# Antibody Against an Anti-Anti-Sigma Factor: The Interface, Mutation by Mutation

## The target and its site

The target was an anti-anti-sigma factor from Actinopolymorpha, one of a family of bacterial proteins that bind anti-sigma factors and so help control transcription. The binder was an antibody Fv.

Target sequence: MAATALLHDQVIVNLTEDLLAEGTADLRWQLHDLVLAGSRQIIVDVSAVDRVSSTAVAALLTAHRACRARGGGVVIRRPSRRTLDLLHHTGLHRILEVEENP

Starting design, heavy and light variable domains: VH: QVQLVQSGAELKKPGASVKLSCKASGYTFTDDEMSWVKQATGQGLEWIGEILPMFALPYYNEKFKGRATLTADKSTSTAYMELRSLRSEDSAVYFCARDKQAIGMDIWGTGTTVTVSS VL: DIQMTQSPSSLSASVGDRVTITCKASDHLKRSLAWYQQKPGQAPRLLISGASKLHTGVPSRFSGSGTGKDYTLTISSLQPEDFATYYCQQSRDDPYTFGGGTKVEIK

Predicted starting complex, target first:
Amino acid sequence: MAATALLHDQVIVNLTEDLLAEGTADLRWQLHDLVLAGSRQIIVDVSAVDRVSSTAVAALLTAHRACRARGGGVVIRRPSRRTLDLLHHTGLHRILEVEENP
Amino acid sequence: QVQLVQSGAELKKPGASVKLSCKASGYTFTDDEMSWVKQATGQGLEWIGEILPMFALPYYNEKFKGRATLTADKSTSTAYMELRSLRSEDSAVYFCARDKQAIGMDIWGTGTTVTVSS
Amino acid sequence: DIQMTQSPSSLSASVGDRVTITCKASDHLKRSLAWYQQKPGQAPRLLISGASKLHTGVPSRFSGSGTGKDYTLTISSLQPEDFATYYCQQSRDDPYTFGGGTKVEIK
């Protein structure tokens, strides 16, 4: 499904192995571009991966802060059990919105 | 050059503990996870767990939970695995490996042999 | 836990042969599957990530394929340096698990 066709001023990013194949640089660029394009809410669907690396978390938080400036934020969609545990262990579930079953 | 330098061989008696080290160099230690893998002589590979050094957050294979402790020291870029209550079946080579999301264990240490005998 | 069943457990082949190793998972992996090569006395070496992505520095005679529960490593033309044991490993669910290995021996 095309990400931008679903939502006005919302966008969906699918966190896939392809996006992360060279580390988090491509993810950072995509999030940065979406923020510059005026997105207020970025939904990051993480159902394709079991885990989210430390550098990926940092990229999501950077994008979240930029979106908060516009009254929005980053939403983590469909986290694995392991990713949910990470978010709770770090307290990030209180910062990032978590959407287990959209 | 990315390297993982592991501590030397260990000879232990049943019931003892061992703490193995894995010093990383050539990359930012907190960027990637560190996995630990067991290989008993002539056997396959078994994942013990991994640690996320940025958060000091370990994940364990349930088979080793309660006996294994994974830690990391960011100031020395060193990961540690402690295994308690050693048994003869713990005799194995223990590898550390840098585990990159979406890629796998792309850099491995040379292994540390642990021998448990009475 | 996701069980990984690797077959065959061993095979004999000649230089130049096409070799196929299979790995069957007890649950869908969503292509979160890696292949490793290990020679005696050495650490494993990453060959394939994401079921089909050739890792940097790995010869192009290695390829991976598969989806769902069934995955294959193929060596298109076996070379002398390819005699080793090969392992698949899933990273879809904790605990991450390896197949039992396939020993490729010279015929």

Binder residues carry the prefix H: or L:, target residues carry none, and each chain was numbered straight through. Every structure and every verdict on binding below was computed, and none was measured.

The site combined a helix around Glu17 to Ala21, a loop from Ser47 to Ser53, a helix beginning at Ser54, and another running from Arg82 to Leu92. It offered acids (Glu17, Asp18, Asp50, Asp85), two arginines (Arg51, Arg82) and a greasy patch around Leu86.

## H3, H1, L1 and L3 at the loop and first helix

The first mutant carried H:p.Asp99Gln, H:p.Ala102Thr and L:p.Ser32Tyr. H:Asp99 had formed a salt bridge with Arg51, H:Ala102 had lain against Glu17 and Leu20, and L:Ser32 had hydrogen-bonded to Glu17. Predicted binding with the three mutations worsened greatly, and the working design stayed as it was. The model found no dependable pose, so no new contacts could be read. Glutamine's lack of charge may have contributed, since it cannot replace the salt bridge.

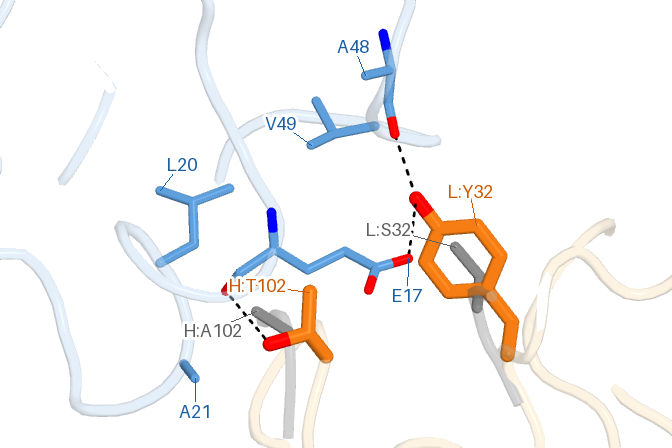
Close-up of H:p.Ala102Thr and L:p.Ser32Tyr, with old side chains gray, new ones orange, and target residues including Glu17, Leu20 and Ala21 blue. Here and below, any dashes link polar atoms that lie close in one sampled model; the text goes by what most predictions agree on, which may be fewer bonds.

Next came H:p.Asp31Leu, alone. H:Asp31, in H1, had rested against Thr55. With H:p.Asp31Leu, the binder was predicted to hold the target less firmly, and the mutation was dropped. The new residue's backbone hydrogen-bonded to Thr55, but the side-chain packing was gone. Greasy leucine probably suited this polar neighbor less well.

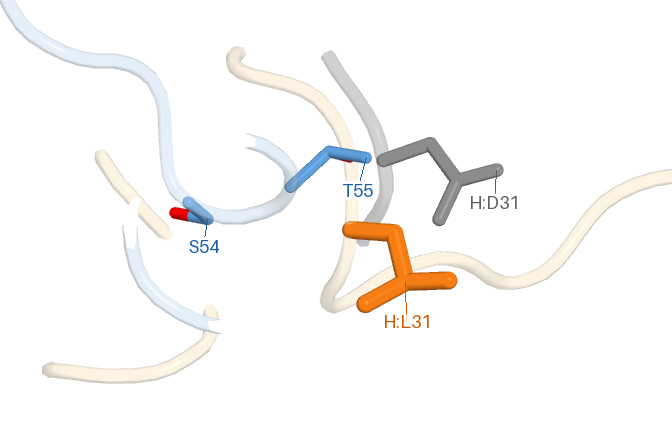
Close-up of H:p.Asp31Leu beside target residues Ser54 and Thr55.

The next mutant paired L:p.Ser32Lys with L:p.Gly50Pro. L:Ser32 had hydrogen-bonded to Glu17; L:Gly50, in L2, had no steady contact. Versus the working design, the double mutant was probably a much weaker binder, and it was not kept. No trustworthy pose emerged. Proline stiffens a backbone, which may have mattered, but the pair cannot be separated.

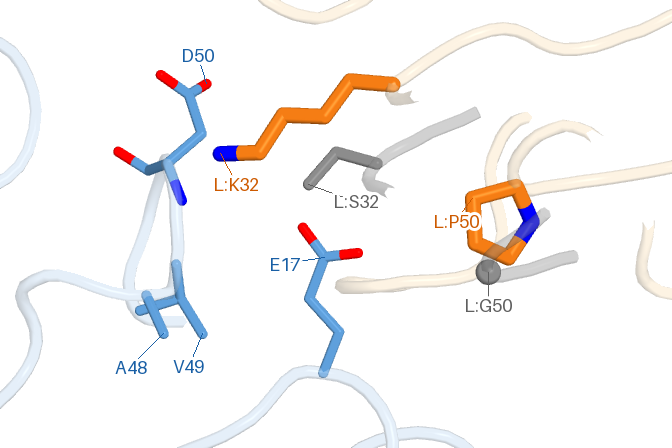
Close-up of L:p.Ser32Lys and L:p.Gly50Pro near target residues Glu17, Ala48, Val49 and Asp50.

Then H:p.Gln101Tyr, L:p.Arg92Tyr and L:p.Asp93Lys were combined. H:Gln101, in H3, had packed along Leu20 and Arg51 to Ser53, with hydrogen bonds to Arg51 and Ser53. L:Arg92 had only grazed Asp50, and L:Asp93 had sat near that same acid, like charge facing like. The predicted effect of the trio was strongly unfavorable for binding, so the working design stood. The complex could not be placed with confidence. Bulky tyrosine may have fitted poorly where glutamine had been so closely engaged.

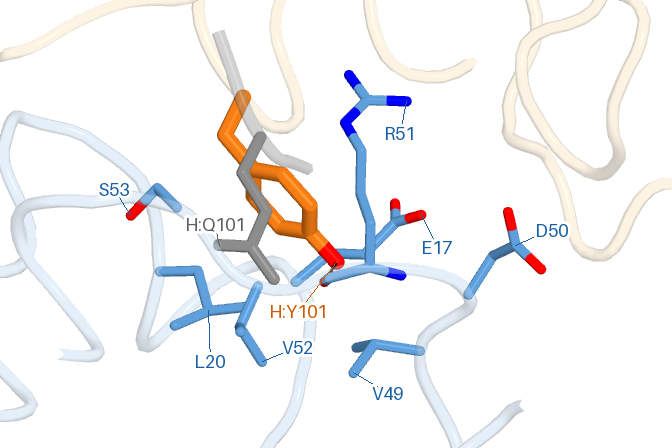
Close-up of H:p.Gln101Tyr with target residues including Leu20, Arg51, Val52 and Ser53.

## H3 and H2 against the helices

H:p.Ile103Val was tried alone. H:Ile103, in H3, had packed on Ala21. Predicted binding by the H:p.Ile103Val variant surpassed that of the working design, and valine was carried forward. Yet H:Val103 now made only slight contact with Ala21, and H:Gln101 lost its packing on Arg51. The contacts do not explain the gain.

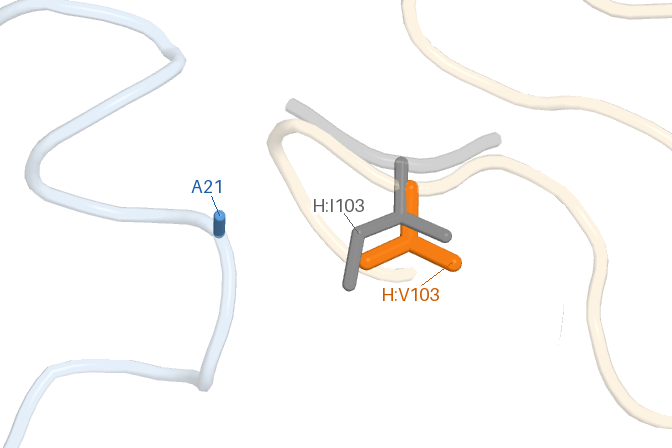
Close-up of H:p.Ile103Val beside target residue Ala21.

H:p.Leu57Phe and L:p.Lys30Arg followed together. H:Leu57, in H2, had packed on Leu86 and His89, while L:Lys30, in L1, had brushed Ser47. Predicted binding with the pair improved, and both became part of the working design. H:Phe57 kept its two neighbors and added Asp85; L:Arg30 lay against Ala48. The larger aromatic ring probably covered more of the greasy patch, though the pair shares the credit.

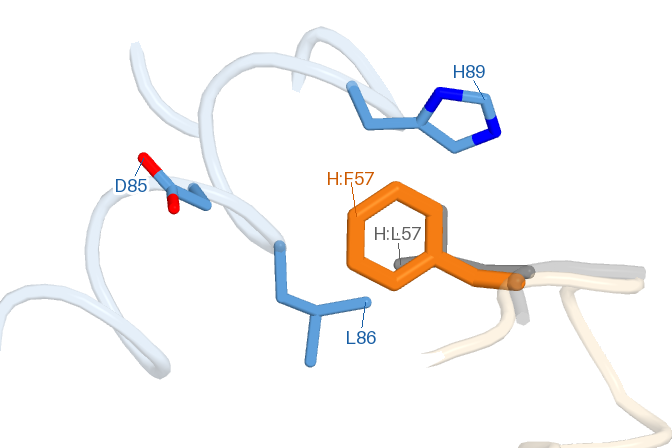
Close-up of H:p.Leu57Phe with target residues Asp85, Leu86 and His89.

The next pair was H:p.Gln101Thr with L:p.Tyr96Phe. H:Gln101 still had its hydrogen bonds to Arg51 and Ser53, and L:Tyr96, in L3, hydrogen-bonded to Asp50 and Arg82. With both mutations, the binder was predicted to hold the target more firmly, and they were carried forward. H:Thr101 packed on Arg51 and Ser53, and L:Phe96 on Arg51. Nearby, H:Glu33 gained hydrogen bonds to Ser54. The smaller threonine may have eased the fit, which would offset the lost hydrogen bonds.

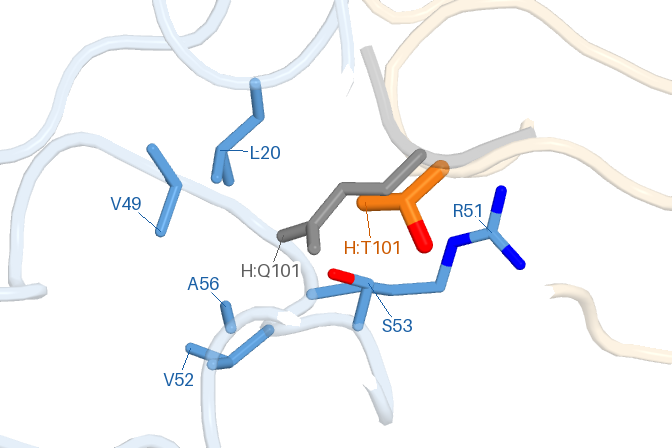
Close-up of H:p.Gln101Thr with target residues including Leu20, Arg51, Val52 and Ser53.

## H1, H2 and L3 around Ser54 and Arg82

H:p.Glu33Met and L:p.Phe96Ile were then tested together. H:Glu33 had hydrogen-bonded to Ser54, through both its backbone and its side chain, and L:Phe96 had packed on Arg51. Versus the working design, this double mutant was probably a far weaker binder, and it was set aside. H:Met33 and L:Ile96 both packed on Arg51, but the Ser54 hydrogen bonds were gone. Methionine has no charged group to replace them, a likely part of the cost.

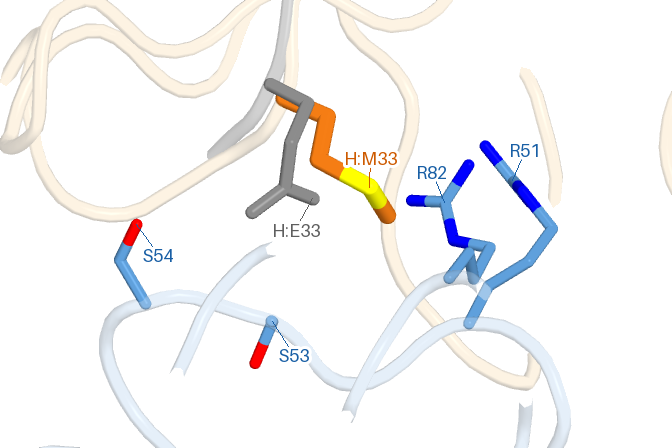
Close-up of H:p.Glu33Met with target residues Arg51, Ser53, Ser54 and Arg82.

H:p.Phe57Leu, which restored the original leucine, came with L:p.Ser32Asp. H:Phe57 had packed on Asp85, Leu86 and His89; L:Ser32 now hydrogen-bonded to Asp50. The predicted effect was strongly unfavorable for binding, and the working design did not change. H:Leu57 lost Asp85, and L:Asp32 sat close to Glu17. Two acids repel, which probably hurt, though the leucine may also have contributed.

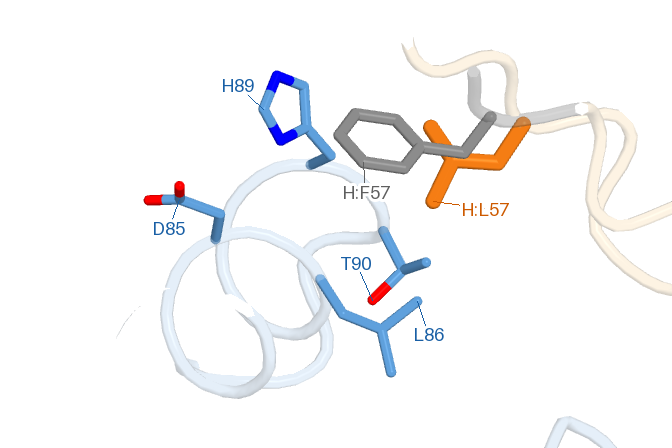
Close-up of H:p.Phe57Leu with target residues Asp85, Leu86, His89 and Thr90.

Another mutant combined H:p.Tyr59Asp, L:p.Arg92Asn and L:p.Asp94Glu. H:Tyr59 had packed on Arg82 and hydrogen-bonded to its backbone, L:Arg92 had formed a salt bridge with Asp50, and L:Asp94 had formed one with Arg82. Predicted binding by the triple mutant trailed far behind that of the working design, which was retained. No reliable pose resulted. Asparagine, being neutral, could not have kept the salt bridge to Asp50, one plausible loss among three changes.

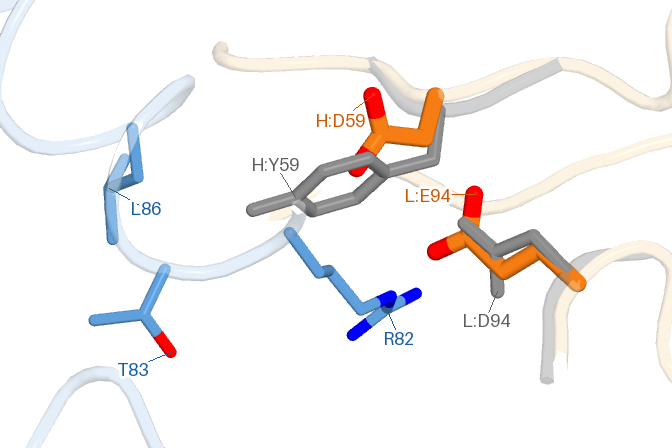
Close-up of H:p.Tyr59Asp and L:p.Asp94Glu, the variant laid onto the earlier design's pose, with target residues Arg82, Thr83 and Leu86.

## L1, L2 and L3 around Asp50

L:p.Leu29Ile, L:p.Arg31Lys and L:p.His55Gln changed the light chain only. L:Leu29 had scarcely met Asp50; the other two had no steady contact. Predicted binding with the trio improved, and all three were carried forward. None of the new residues touched the target steadily, but L:Arg30 packed on Ala48 again and hydrogen-bonded to the backbone of Val49. The benefit may have been indirect; the contacts cannot say which mutation mattered.

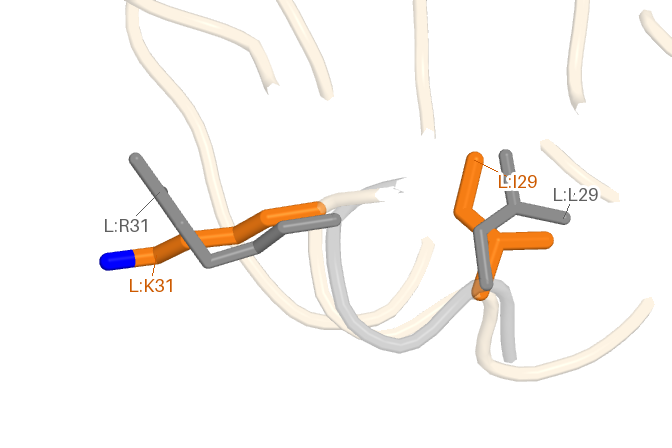
Close-up of L:p.Leu29Ile and L:p.Arg31Lys, with no target residue close enough to be drawn.

Next, H:p.Ala56Thr, L:p.Ser91Asp and L:p.Arg92Asn were made together. H:Ala56 had just reached His89, the backbone of L:Ser91 had hydrogen-bonded to Arg51, and L:Arg92 had held Asp50 by a salt bridge. With the three mutations, the binder was predicted to hold the target less firmly, and none was kept. H:Thr56 changed little. L:Asp91 gained a salt bridge with Arg51 but lay near Glu17, while L:Asn92 hardly met Asp50. L:Arg30 also lost its salt bridge with Asp50. Lost charge pairing there probably outweighed the new one.

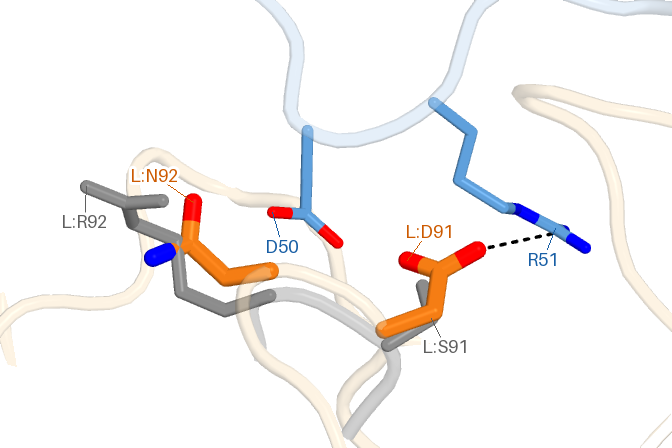
Close-up of L:p.Ser91Asp and L:p.Arg92Asn with target residues Asp50 and Arg51.

The L3 loop was then changed by L:p.Ser91Arg, L:p.Arg92Lys and L:p.Asp94Ser. The old residues had bonded, in turn, to Arg51, Asp50 and Arg82. Versus the working design, the triple mutant was probably much the weaker binder, and it was discarded. L:Arg91 sat near Arg51, L:Lys92 barely reached Asp50, and L:Ser94 hydrogen-bonded to Asp50 through its backbone, without the Arg82 salt bridge. Repulsion between the two arginines is a likely contributor.

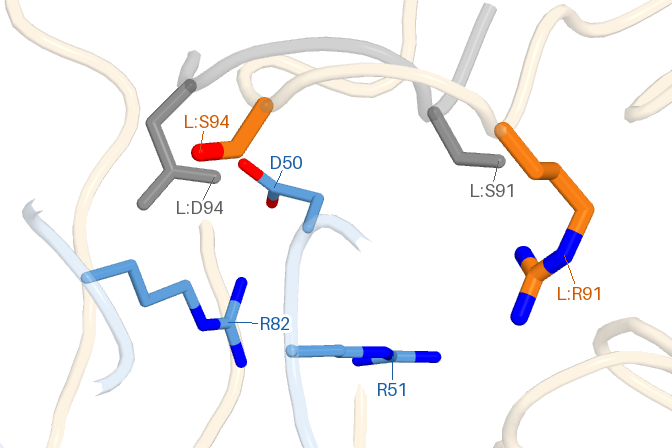
Close-up of L:p.Ser91Arg and L:p.Asp94Ser with target residues Asp50, Arg51 and Arg82.

L:p.Arg30Phe and L:p.Lys53Tyr came next. L:Arg30 had hydrogen-bonded to the backbones of Ser47 and Val49, packed on Ala48 and paired with Asp50; L:Lys53, in L2, had formed a salt bridge with Asp18. The predicted effect was strongly unfavorable for binding, and the working design remained. L:Phe30 had no steady contact and L:Tyr53 only skimmed Asp18. Neither aromatic residue carries the positive charge these acids had been paired with, a probable reason for the loss.

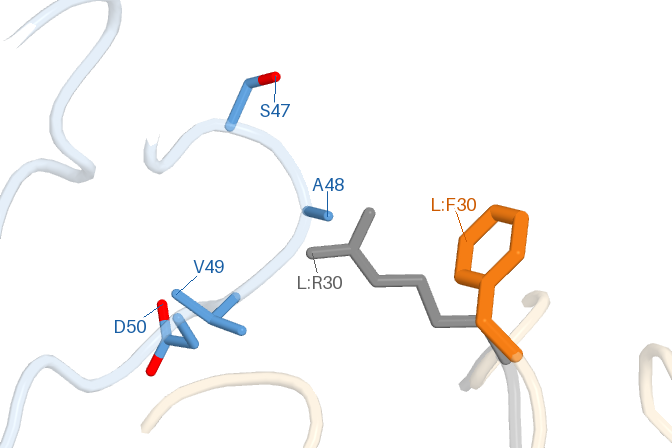
Close-up of L:p.Arg30Phe with target residues Ser47, Ala48, Val49 and Asp50.

## H2, H3, L1 and H1 revisited

H:p.Phe57Tyr, H:p.Thr101Glu and L:p.Ser32Tyr were combined. H:Phe57 had covered Asp85, Leu86 and His89, H:Thr101 had packed on Leu20, Arg51 and Ser53, and L:Ser32 had hydrogen-bonded to Asp50. Predicted binding by the variant trailed far behind that of the working design, which was kept. Its pose was too uncertain to interpret. Tyrosine's added hydroxyl may have been unwelcome on the greasy patch, but three changes confuse the picture.

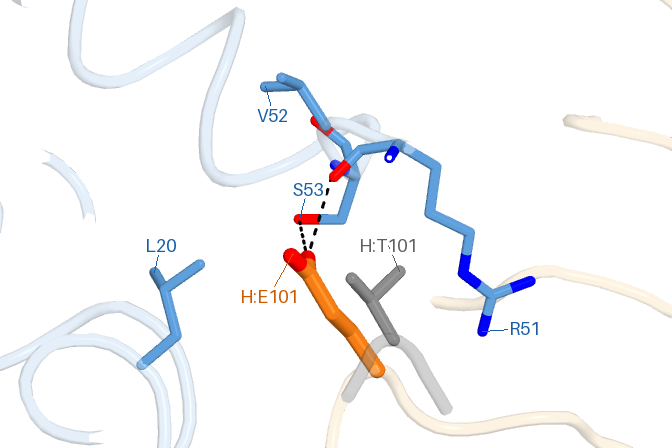
Close-up of H:p.Thr101Glu with target residues Leu20, Arg51, Val52 and Ser53.

L:p.Ser32Lys returned, now with L:p.Arg92Leu. L:Ser32 had hydrogen-bonded to Asp50, and L:Arg92 had paired with it. Predicted binding with the two mutations worsened greatly, and neither was adopted. L:Lys32 formed a salt bridge with Glu17, but uncharged L:Leu92 scarcely touched Asp50, and L:Arg30 lost its hold on Ser47, Ala48 and Val49. The new salt bridge evidently did not make up for these losses in the model.

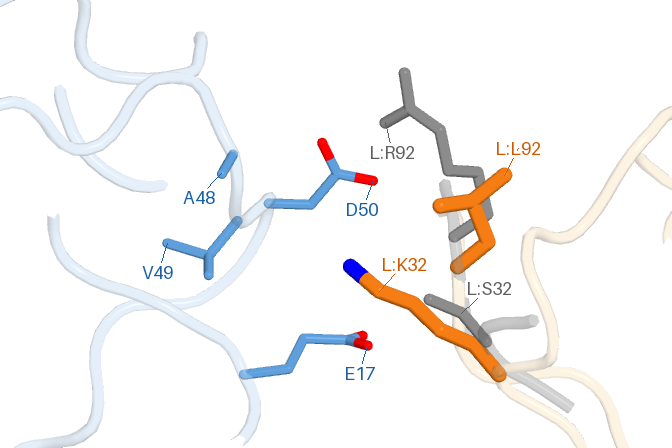
Close-up of L:p.Ser32Lys and L:p.Arg92Leu with target residues Glu17, Ala48, Val49 and Asp50.

Finally, H:p.Asp31Ile was joined to H:p.Tyr59Glu. H:Asp31 had packed on Thr55, and H:Tyr59 had packed on Arg82 and hydrogen-bonded to its backbone. With both mutations, the binder was predicted to hold the target far less firmly, and the working design was unchanged. No secure pose was found. Glutamate lacks tyrosine's aromatic surface, which may have mattered more than its attraction to arginine.

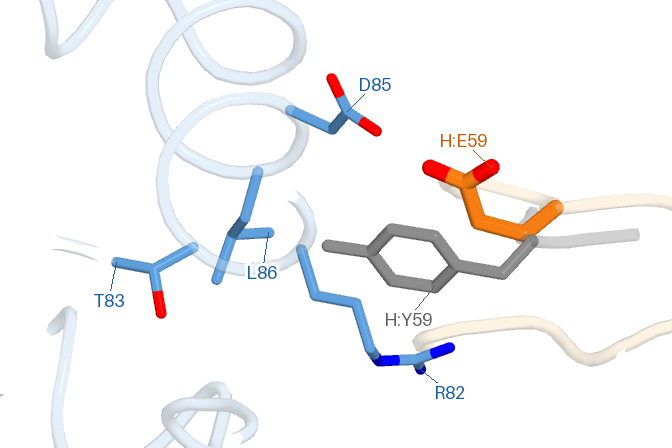
Close-up of H:p.Tyr59Glu with target residues Arg82, Thr83, Asp85 and Leu86.

The best design overall was therefore the one that took in the three light-chain mutations L:p.Leu29Ile, L:p.Arg31Lys and L:p.His55Gln, on top of the earlier gains. It was predicted to bind far better than the start.

Final design, heavy and light variable domains: VH: QVQLVQSGAELKKPGASVKLSCKASGYTFTDDEMSWVKQATGQGLEWIGEILPMFAFPYYNEKFKGRATLTADKSTSTAYMELRSLRSEDSAVYFCARDKTAVGMDIWGTGTTVTVSS VL: DIQMTQSPSSLSASVGDRVTITCKASDHIRKSLAWYQQKPGQAPRLLISGASKLQTGVPSRFSGSGTGKDYTLTISSLQPEDFATYYCQQSRDDPFTFGGGTKVEIK

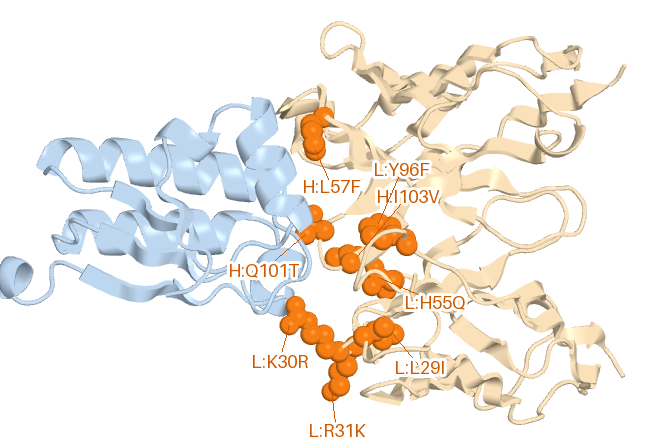
The whole final complex, with the target pale blue, the binder pale orange, and the side chains that differ from the start shown as orange spheres.

## What this target wants from a binder

The predictions favor a greasy, aromatic H2 residue over Leu86 and His89: phenylalanine at H:57 was preferred to leucine, and tyrosine did not help, though always alongside other mutations. H:Tyr59 is best left to cover Arg82, since both acids tried there came with large losses. At H1, H:Asp31 was favored over leucine in a clean single test, and H:Glu33 appears useful for its hydrogen bonds to Ser54.

In H3, small side chains are favored. Valine at H:103 has the clearest support, having been tested alone, even though its contacts do not show why. Threonine at H:101 did better than glutamine, while tyrosine and glutamate came with losses, all in mixed company.

The light chain should bring positive charge to the acids: L:Arg30 and L:Arg92 to Asp50, and L:Lys53 to Asp18. Charge alone may not suffice, because lysine at L:92 barely reached Asp50. L:Asp94 suits Arg82, and a small serine is favored at L:32 and L:91. Phenylalanine at L:96 looks sound against Arg51.

What to avoid is like charge facing like, as with an acid near Glu17 or an arginine near Arg51, and trading an established salt bridge for a new one elsewhere. Most of these lessons come from combined mutations, so they are best treated as leads to test one at a time.